The target is a DUF4913 domain-containing protein from Nocardia.

Target sequence: MPDTRWRTTDTDQPRPALEYPSLGDFVHEFLVYSYARQVTDTHERVWCPQWWKHPEALHRLHTLWRTYEELRATGPLGVSAWWCDHADLHMPKLLDPDGCFKFCSARTGHKDLLQPLPVDEAPAELFTPMPPAAAPAA

Starting antibody Fv, with heavy chain (HC) and light chain (LC) each numbered sequentially: VH: EVQLQQSGGELAKPGASVKMSCKSSGYDSILYQRHWAKQAAGAGLEWIGYIDIYDGDTAYNAAFKGKATLAADKSSSTAYMAAAALTSEDSAVYYCARDQKSALKYWGQGTTLTVSS VL: DVLMTQAPLTLPVSLGDQASISCRSSQALVSLNGNIRLEWYLQKPGQSPALLIYKASNRASGVPDRFSGSGSGTDFTLKISRVEAEDLGVYYCFQSLYLPFTFGGGTKLEIK

Folding the sequences together gives this model.
């Protein structure tokens, strides 16, 4: 049987830095090559060359980068989990023609046309402030 | 073309604190780490640490832990380094740098800190 | 911490000479994905450092082809095939694989 006792002493080993030091490096040096798809002359997928101008893309791609860095280091099962549980769930959402890149294209670039979801102000009574914690009452 | 603009030189007394800034041009600069390095007069370069502008993640050289504190404001793409309990040994030029393609491609002009003896 | 040792500390040359600067690391600098995390920087007098070489052998944009980097494992070399006046300054190797990142002590390239 393999020895499953954990000897989690890594005080003598240098801590490795990230494989891709930044989100920009991850997307531009790894992701766009590894998840290449036709995004021109198609109605099936859309991509924005200035993806960082879209908050959803920033958040999803940041998650993909951080989970890649964590899961890559665990070996082949981690790499498979990253594809199946992370990349394949986030990338189709970004490439969706009705998603955050709807008004952009690889040919025409970024268009800042997508509007925030509309909201009405809620009645004030729904958001009655909680009393301040540990502070004297006014 | 990315440019890093650092704050102006500082003159401080022993025991004081300072806060330096490093502002990056370009909207994509929040995608990259901002690094800091120290160069005392006549000496080589010493890496202080980095901060990820987007999520605030930091790493520090142990030699500067407790001395330097890194912060960022992602809306302005500005990194900050604060240094406390200054001594004359903290007198140096402090550089910021931004990574790209996994290397420190862009460097600021440096901020000179002089701590009076 | 990964120790970066440069040699020589000072390198006097005549213009047009070939120059060679060595850098040795206390640990191998190859990442999980096979990237060599070794960089070279030049700091000209009165200036900020500037990137010359990344990933041991790739020239940064705008760097003349008289600069070349080589090496693997723990031994790395920067060569300048024909030194020009604009090449004078201090050269630093830098490892970016293990935290904390560390610079070599520098090699000052100067006119004989």
């Amino acid at each position: 049987m393999p020895d499953t006792r954990w000897r989690t002493t890594d005080t003598d080993q240098p801590r490795p830095a990230l494989e891709y030091p930044s989100l920009g490096d991850f997307v531009h040096e790894f992701l766009v090559y590894s998840y290449a798809r036709q995004v021109t002359d198609t109605h099936e997928r859309v991509w924005c060359p200035q993806w960082w101008k879209h908050p959803e893309a920033l958040h999803r791609l940041h998650t993909l980068w951080r989970t890649y860095e964590e899961l890559r280091a665990t070996g082949p099962l981690g790499v498979s989990a990253w594809w199946c549980d992370h990349a394949d769930l986030h990338m189709p959402k970004l490439l969706d023609p009705d998603g955050c890149f709807k008004f952009c294209s690889a040919r025409t670039g970024h268009k800042d046309l997508l509007q925030p979801l509309p909201v009405d102000e809620a009645p004030a009574e729904l958001f009655t402030p909680m009393p301040p914690a540990a502070a004297p009452a006014a | 073309e990315v440019q890093l603009q650092q704050s102006g030189g500082e003159l401080a007394k022993p025991g004081a604190s300072v806060k330096m800034s490093c502002k990056s041009s370009g909207y994509d600069s929040i995608l990259y780490q901002r690094h800091w390095a120290k160069q005392a007069a006549g000496a080589g370069l010493e890496w202080i640490g980095y901060i990820d502008i987007y999520d605030g993640d930091t790493a520090y050289n142990a030699a500067f832990k407790g001395k330097a504190t890194l912060a960022a404001d992602k809306s302005s793409s500005t990194a900050y380094m604060a240094a406390a309990a200054l001594t004359s040994e903290d007198s140096a030029v402090y550089y910021c740098a931004r990574d790209q393609k996994s290397a420190l491609k862009y460097w600021g002009q440096g901020t000179t800190l002089t701590v009076s003896s | 911490d990964v120790l970066m040792t440069q040699a020589p500390l000072t390198l006097p040359v005549s213009l047009g000479d070939q120059a060679s600067i060595s850098c040795r690391s206390s640990q191998a600098l190859v990442s999980l994905n096979g990237n060599i995390r070794l960089e070279w920087y030049l700091q000209k007098p009165g200036q900020s450092p500037a990137l010359l070489i990344y990933k041991a052998s790739n020239r940064a944009s705008g760097v003349p082809d008289r600069f070349s980097g080589s090496g693997s494992g723990t031994d790395f070399t920067l060569k300048i095939s024909r030194v020009e006046a604009e090449d004078l300054g201090v050269y630093y190797c830098f490892q970016s694989l293990y935290l904390p990142f560390t610079f070599g002590g520098g090699t000052k390239l100067e006119i004989k």

However plausible they look, the structures and binding effects below are computed predictions, not measurements.

## Mutant 1

Tell me plainly: does HC Y32L + LC L32I help or harm binding?

Prediction: It harms, badly. In the parent, here the starting design, HC Y32 lies against target S22, G24 and D25 and hydrogen-bonds to H28, while LC L32 only grazes the target. The mutant cannot be placed reliably, so its contacts are unknown. Losing the ring is a plausible cause, but the two replacements cannot be separated.

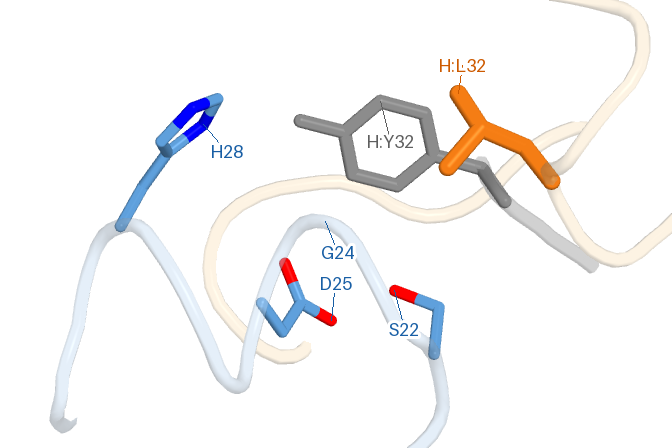
HC Y32L, overlaid on the parent's pose near target S22, G24, D25 and H28, with the old side chain gray, the new one orange and target residues blue. Dashes in these pictures mark polar contacts in a single prediction; the text goes by what most predictions agree on, which may be fewer bonds.

## Mutant 2

A quick check on LC Y98Q: gain, loss or wash?

Prediction: Loss. The tyrosine, in CDR-L3, rests on the target loop at P14, R15 and P16. Glutamine merely brushes target A17, and LC Q27 also loses touch with target P14. Prolines stack well against aromatic rings, which a flexible amide probably cannot imitate.

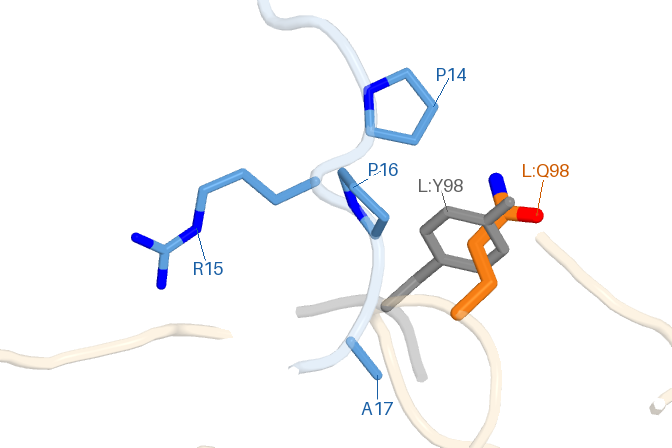
LC Y98Q beside target P14, R15, P16 and A17.

## Mutant 3

True or false: relative to the parent, HC D52Y + Y54D would favor binding.

Prediction: False; it would strongly disfavor binding. In CDR-H2, the new HC Y52 reaches target P21 and W65, where aspartate made little contact. But HC D54 finds no lasting partner, whereas tyrosine covered target L58 and H62 and hydrogen-bonded to H59. HC D55 also loses its salt bridge to target R66. Together, these losses seem to outweigh the new contacts.

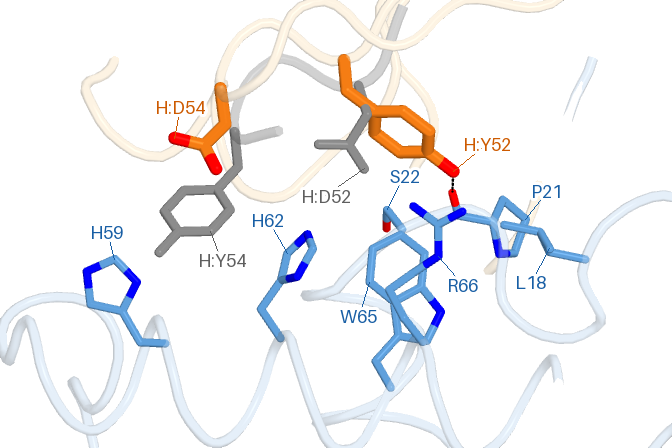
HC D52Y + Y54D near target P21, H59, H62, W65 and R66.

## Mutant 4

Does LC L32D + L99I help or harm binding?

Prediction: It helps, and this mutant becomes the parent. In CDR-L1, LC L32 only skimmed target E19, R72 and A73. Aspartate forms a salt bridge with R72 and a backbone hydrogen bond to E19, despite sitting near that residue's negative charge. LC I99 keeps leucine's backbone bond to target R15 but loses the packing. The salt bridge is the likeliest benefit, though neither replacement is tested alone.

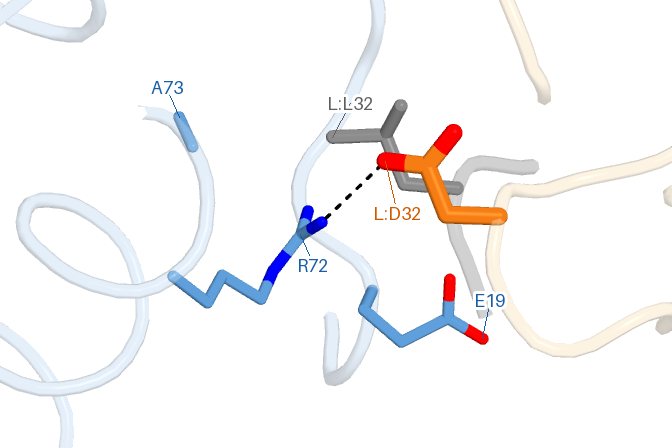
LC L32D near target E19, R72 and A73.

## Mutant 5

Is HC Q33A + LC N33V a gain, a loss or a wash?

Prediction: A loss. HC Q33 hydrogen-bonds to the backbone of target P21 and leans on S22; alanine hardly reaches either. LC N33 hydrogen-bonds to target E19 and Y20, while valine only rests against E19. Both replacements remove an amide from a polar contact, so either could be responsible.

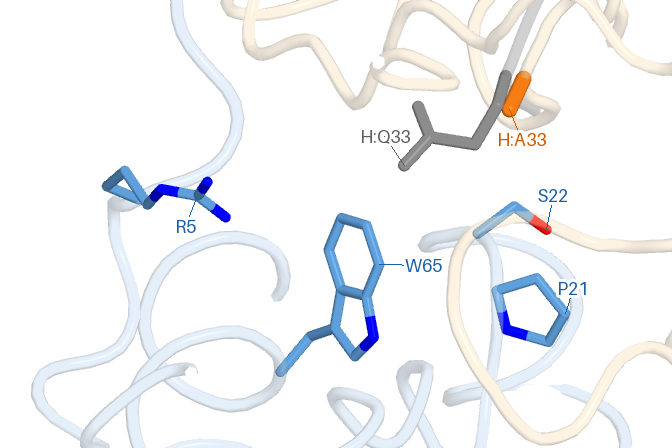
HC Q33A near target P21 and S22.

## Mutant 6

True or false: HC Y32D would bind better than the parent.

Prediction: False; it would bind far worse. This CDR-H1 tyrosine covers target S22 and G24 at the start of a helix. Aspartate hydrogen-bonds to S22, but gives up the packing and puts a negative charge near target D25. Repulsion probably adds to the cost of losing the ring, a loss shared with mutant 1.

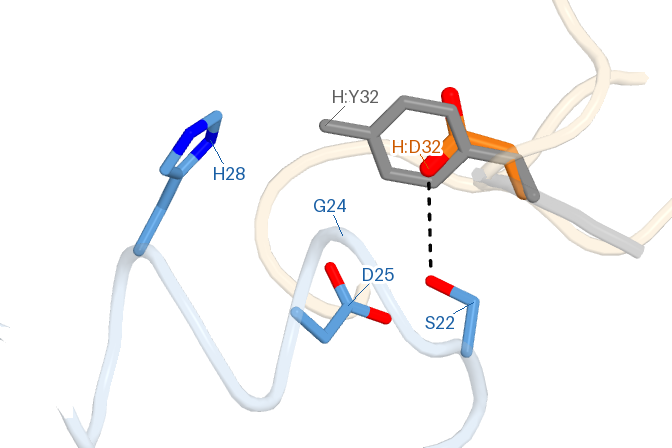
HC Y32D beside target S22, G24, D25 and H28.

## Mutant 7

Plainly put, does HC L31Y + D57R help or harm?

Prediction: It harms, by a wide margin. HC L31 nestles among target L23, G24, W51 and W52. Tyrosine preserves the backbone bonds to L23 and G24, but packs against W52 and L58 instead. At HC 57, a salt bridge to target R66 gives way to two positive charges side by side. Poor fit and repulsion may both contribute.

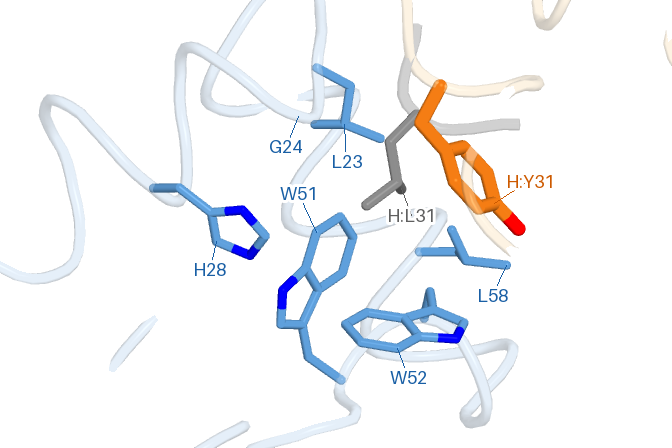
HC L31Y among target L23, G24, W51, W52 and L58.

## Mutant 8

Gain, loss or wash for HC Q100K?

Prediction: Wash, so the parent stays. Glutamine and lysine alike make only glancing contact with target D25 from CDR-H3. A positive charge near an aspartate looks attractive, but no salt bridge forms.

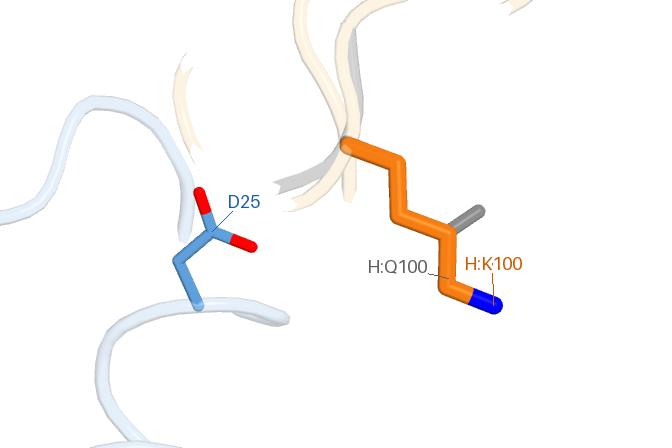
HC Q100K near target D25.

## Mutant 9

True or false: HC L31R + LC N33L would favor binding.

Prediction: False; it would disfavor binding severely. No dependable bound arrangement emerges, so any explanation rests on the parent's contacts. Arginine brings charge to the hydrophobic site at target W51 and W52, and leucine lacks the amide that bonds to target E19 and Y20. Either could be damaging.

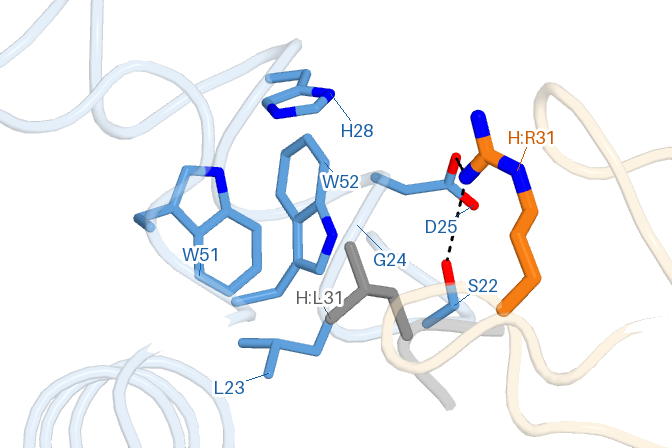
HC L31R near target L23, G24, W51 and W52.

## Mutant 10

Does LC N33V + R37K help binding or harm it?

Prediction: It harms. Valine again loses asparagine's hydrogen bonds to target E19 and Y20. LC R37 forms a salt bridge with E19 and bonds to the backbone of target L18 and E19; lysine keeps only the E19 backbone bond. Arginine's branched tip may be better at serving several partners, but the valine could also explain the result.

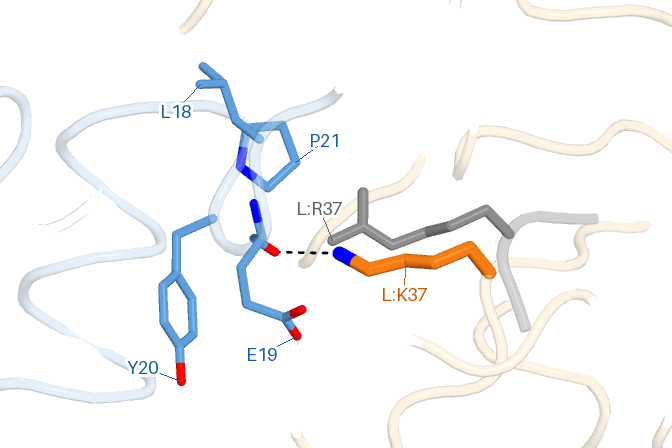
LC R37K beside target L18, E19 and Y20.

## Mutant 11

A quick check on HC L31F + D52N: gain, loss or wash?

Prediction: Loss. Like tyrosine, HC F31 keeps the backbone bonds and reaches target L58, but no longer packs against G24 or W51. In this parent, HC D52 hydrogen-bonds to target H62 and forms a salt bridge with R66. Neutral asparagine trades both for a bond to the backbone of target P21. Ring bulk and lost charge are both suspects.

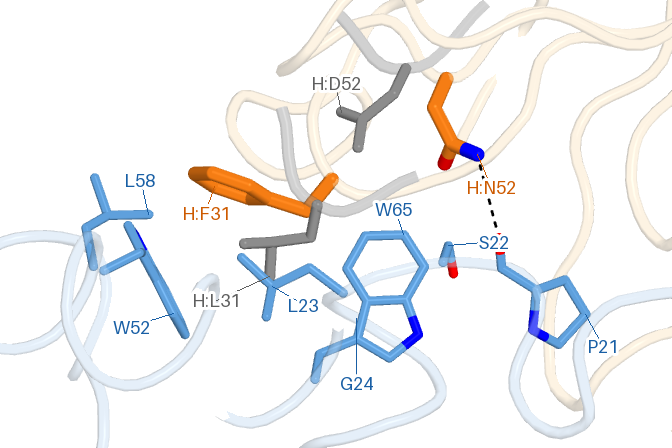
HC L31F + D52N near target P21, L23, G24, W52 and L58.

## Mutant 12

True or false: LC S31G would improve on the parent's binding.

Prediction: False; binding would be essentially unaffected, and the parent stays. Glycine loses serine's hydrogen bond to target E19. The backbone bonds from LC D32 and N33 to E19 also disappear, as does the LC N33 bond to target Y20. These contacts do not explain the even result; perhaps the remaining bonds to E19 suffice.

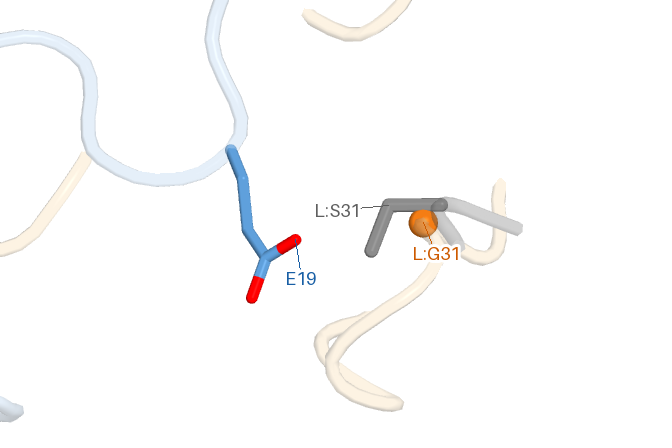
LC S31G beside target E19.

## Mutant 13

Tell me plainly whether HC Y54L helps or harms.

Prediction: It harms. Tyrosine spans L58, H59 and H62 along a target helix. Leucine retains L58 and H62 but misses H59, and nearby HC I30 loses contact with L58. Hydrophobicity alone seems insufficient without the ring's reach, which aspartate also lacks in mutant 3.

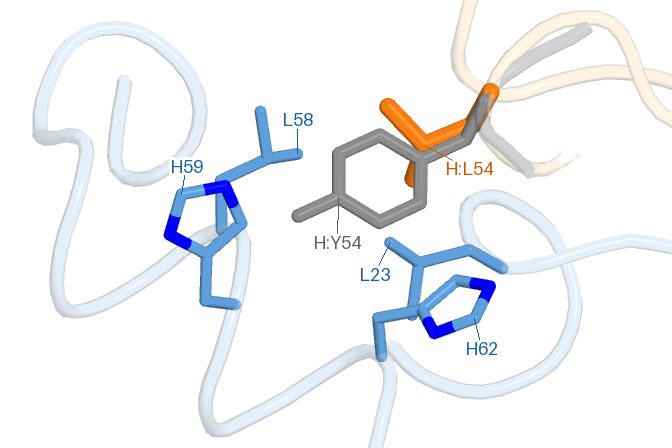
HC Y54L against target L58, H59 and H62.

## Mutant 14

Is LC Y98F a gain, a loss or a wash?

Prediction: A wash, leaving the parent in place. Phenylalanine keeps tyrosine's contacts with target P14 and P16 and also touches R15. Set beside the glutamine of mutant 2, this suggests that the ring matters and the hydroxyl is dispensable.

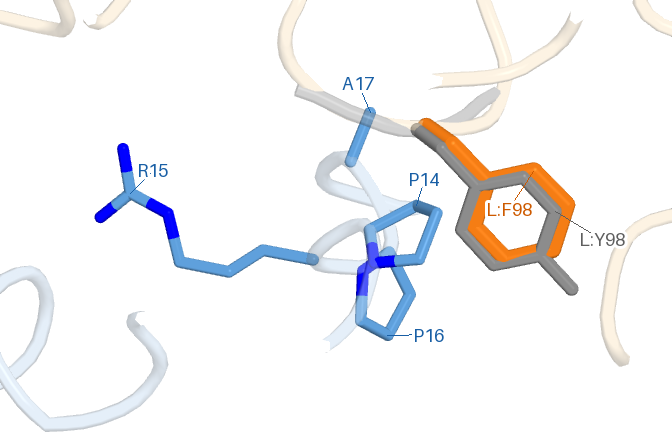
LC Y98F against target P14, R15 and P16.

## Mutant 15

True or false: relative to the parent, LC L97A would favor binding.

Prediction: True, and the replacement is kept. Leucine and alanine make the same backbone-to-backbone hydrogen bond with target A17. The only added contact is elsewhere, where HC D57 packs against target R66, and that also appears in mutant 8 without benefit. The contacts leave this gain unexplained, though a smaller side chain might let CDR-L3 settle more easily.

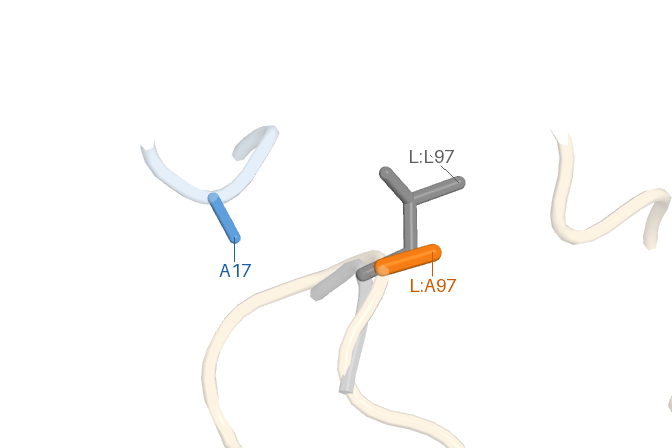
LC L97A beside target A17.

## What does this target want from a binder?

The best design carries LC L32D + L97A + L99I. It is predicted to bind far better than the starting design, with a confidently modelled interface.

Final sequence: VH: EVQLQQSGGELAKPGASVKMSCKSSGYDSILYQRHWAKQAAGAGLEWIGYIDIYDGDTAYNAAFKGKATLAADKSSSTAYMAAAALTSEDSAVYYCARDQKSALKYWGQGTTLTVSS VL: DVLMTQAPLTLPVSLGDQASISCRSSQALVSDNGNIRLEWYLQKPGQSPALLIYKASNRASGVPDRFSGSGSGTDFTLKISRVEAEDLGVYYCFQSAYIPFTFGGGTKLEIK

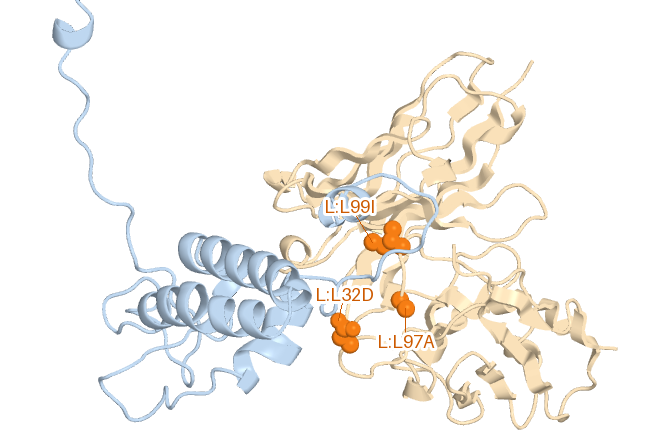
The final complex, with the target pale blue, the binder pale orange and side chains that differ from the start as orange spheres.

On the heavy chain, the predictions favor tyrosine at HC 32, over target S22 and G24, and at HC 54, along target L58, H59 and H62. They also favor keeping leucine at HC 31 against target W51 and W52, glutamine at HC 33 by target P21, and aspartates at HC 52, 55 and 57 facing target R66. Support for this second group is less direct: HC 55 is never varied, and the others change only in pairs.

On the light chain, they favor an aromatic ring at LC 98 for the target's prolines, and alanine over leucine at LC 97, where the contact is through the backbone. LC D32, facing target R72, is favored together with I99, while LC N33 and R37 appear worth keeping around target E19. LC 31 tolerates glycine, and HC 100 tolerates lysine.

The predictions argue against removing the contacting rings or placing an acid at HC 32 near target D25. With less certainty, they also discourage bulky or charged side chains at HC 31, hydrophobic ones at LC 33, and positive charge facing target R66.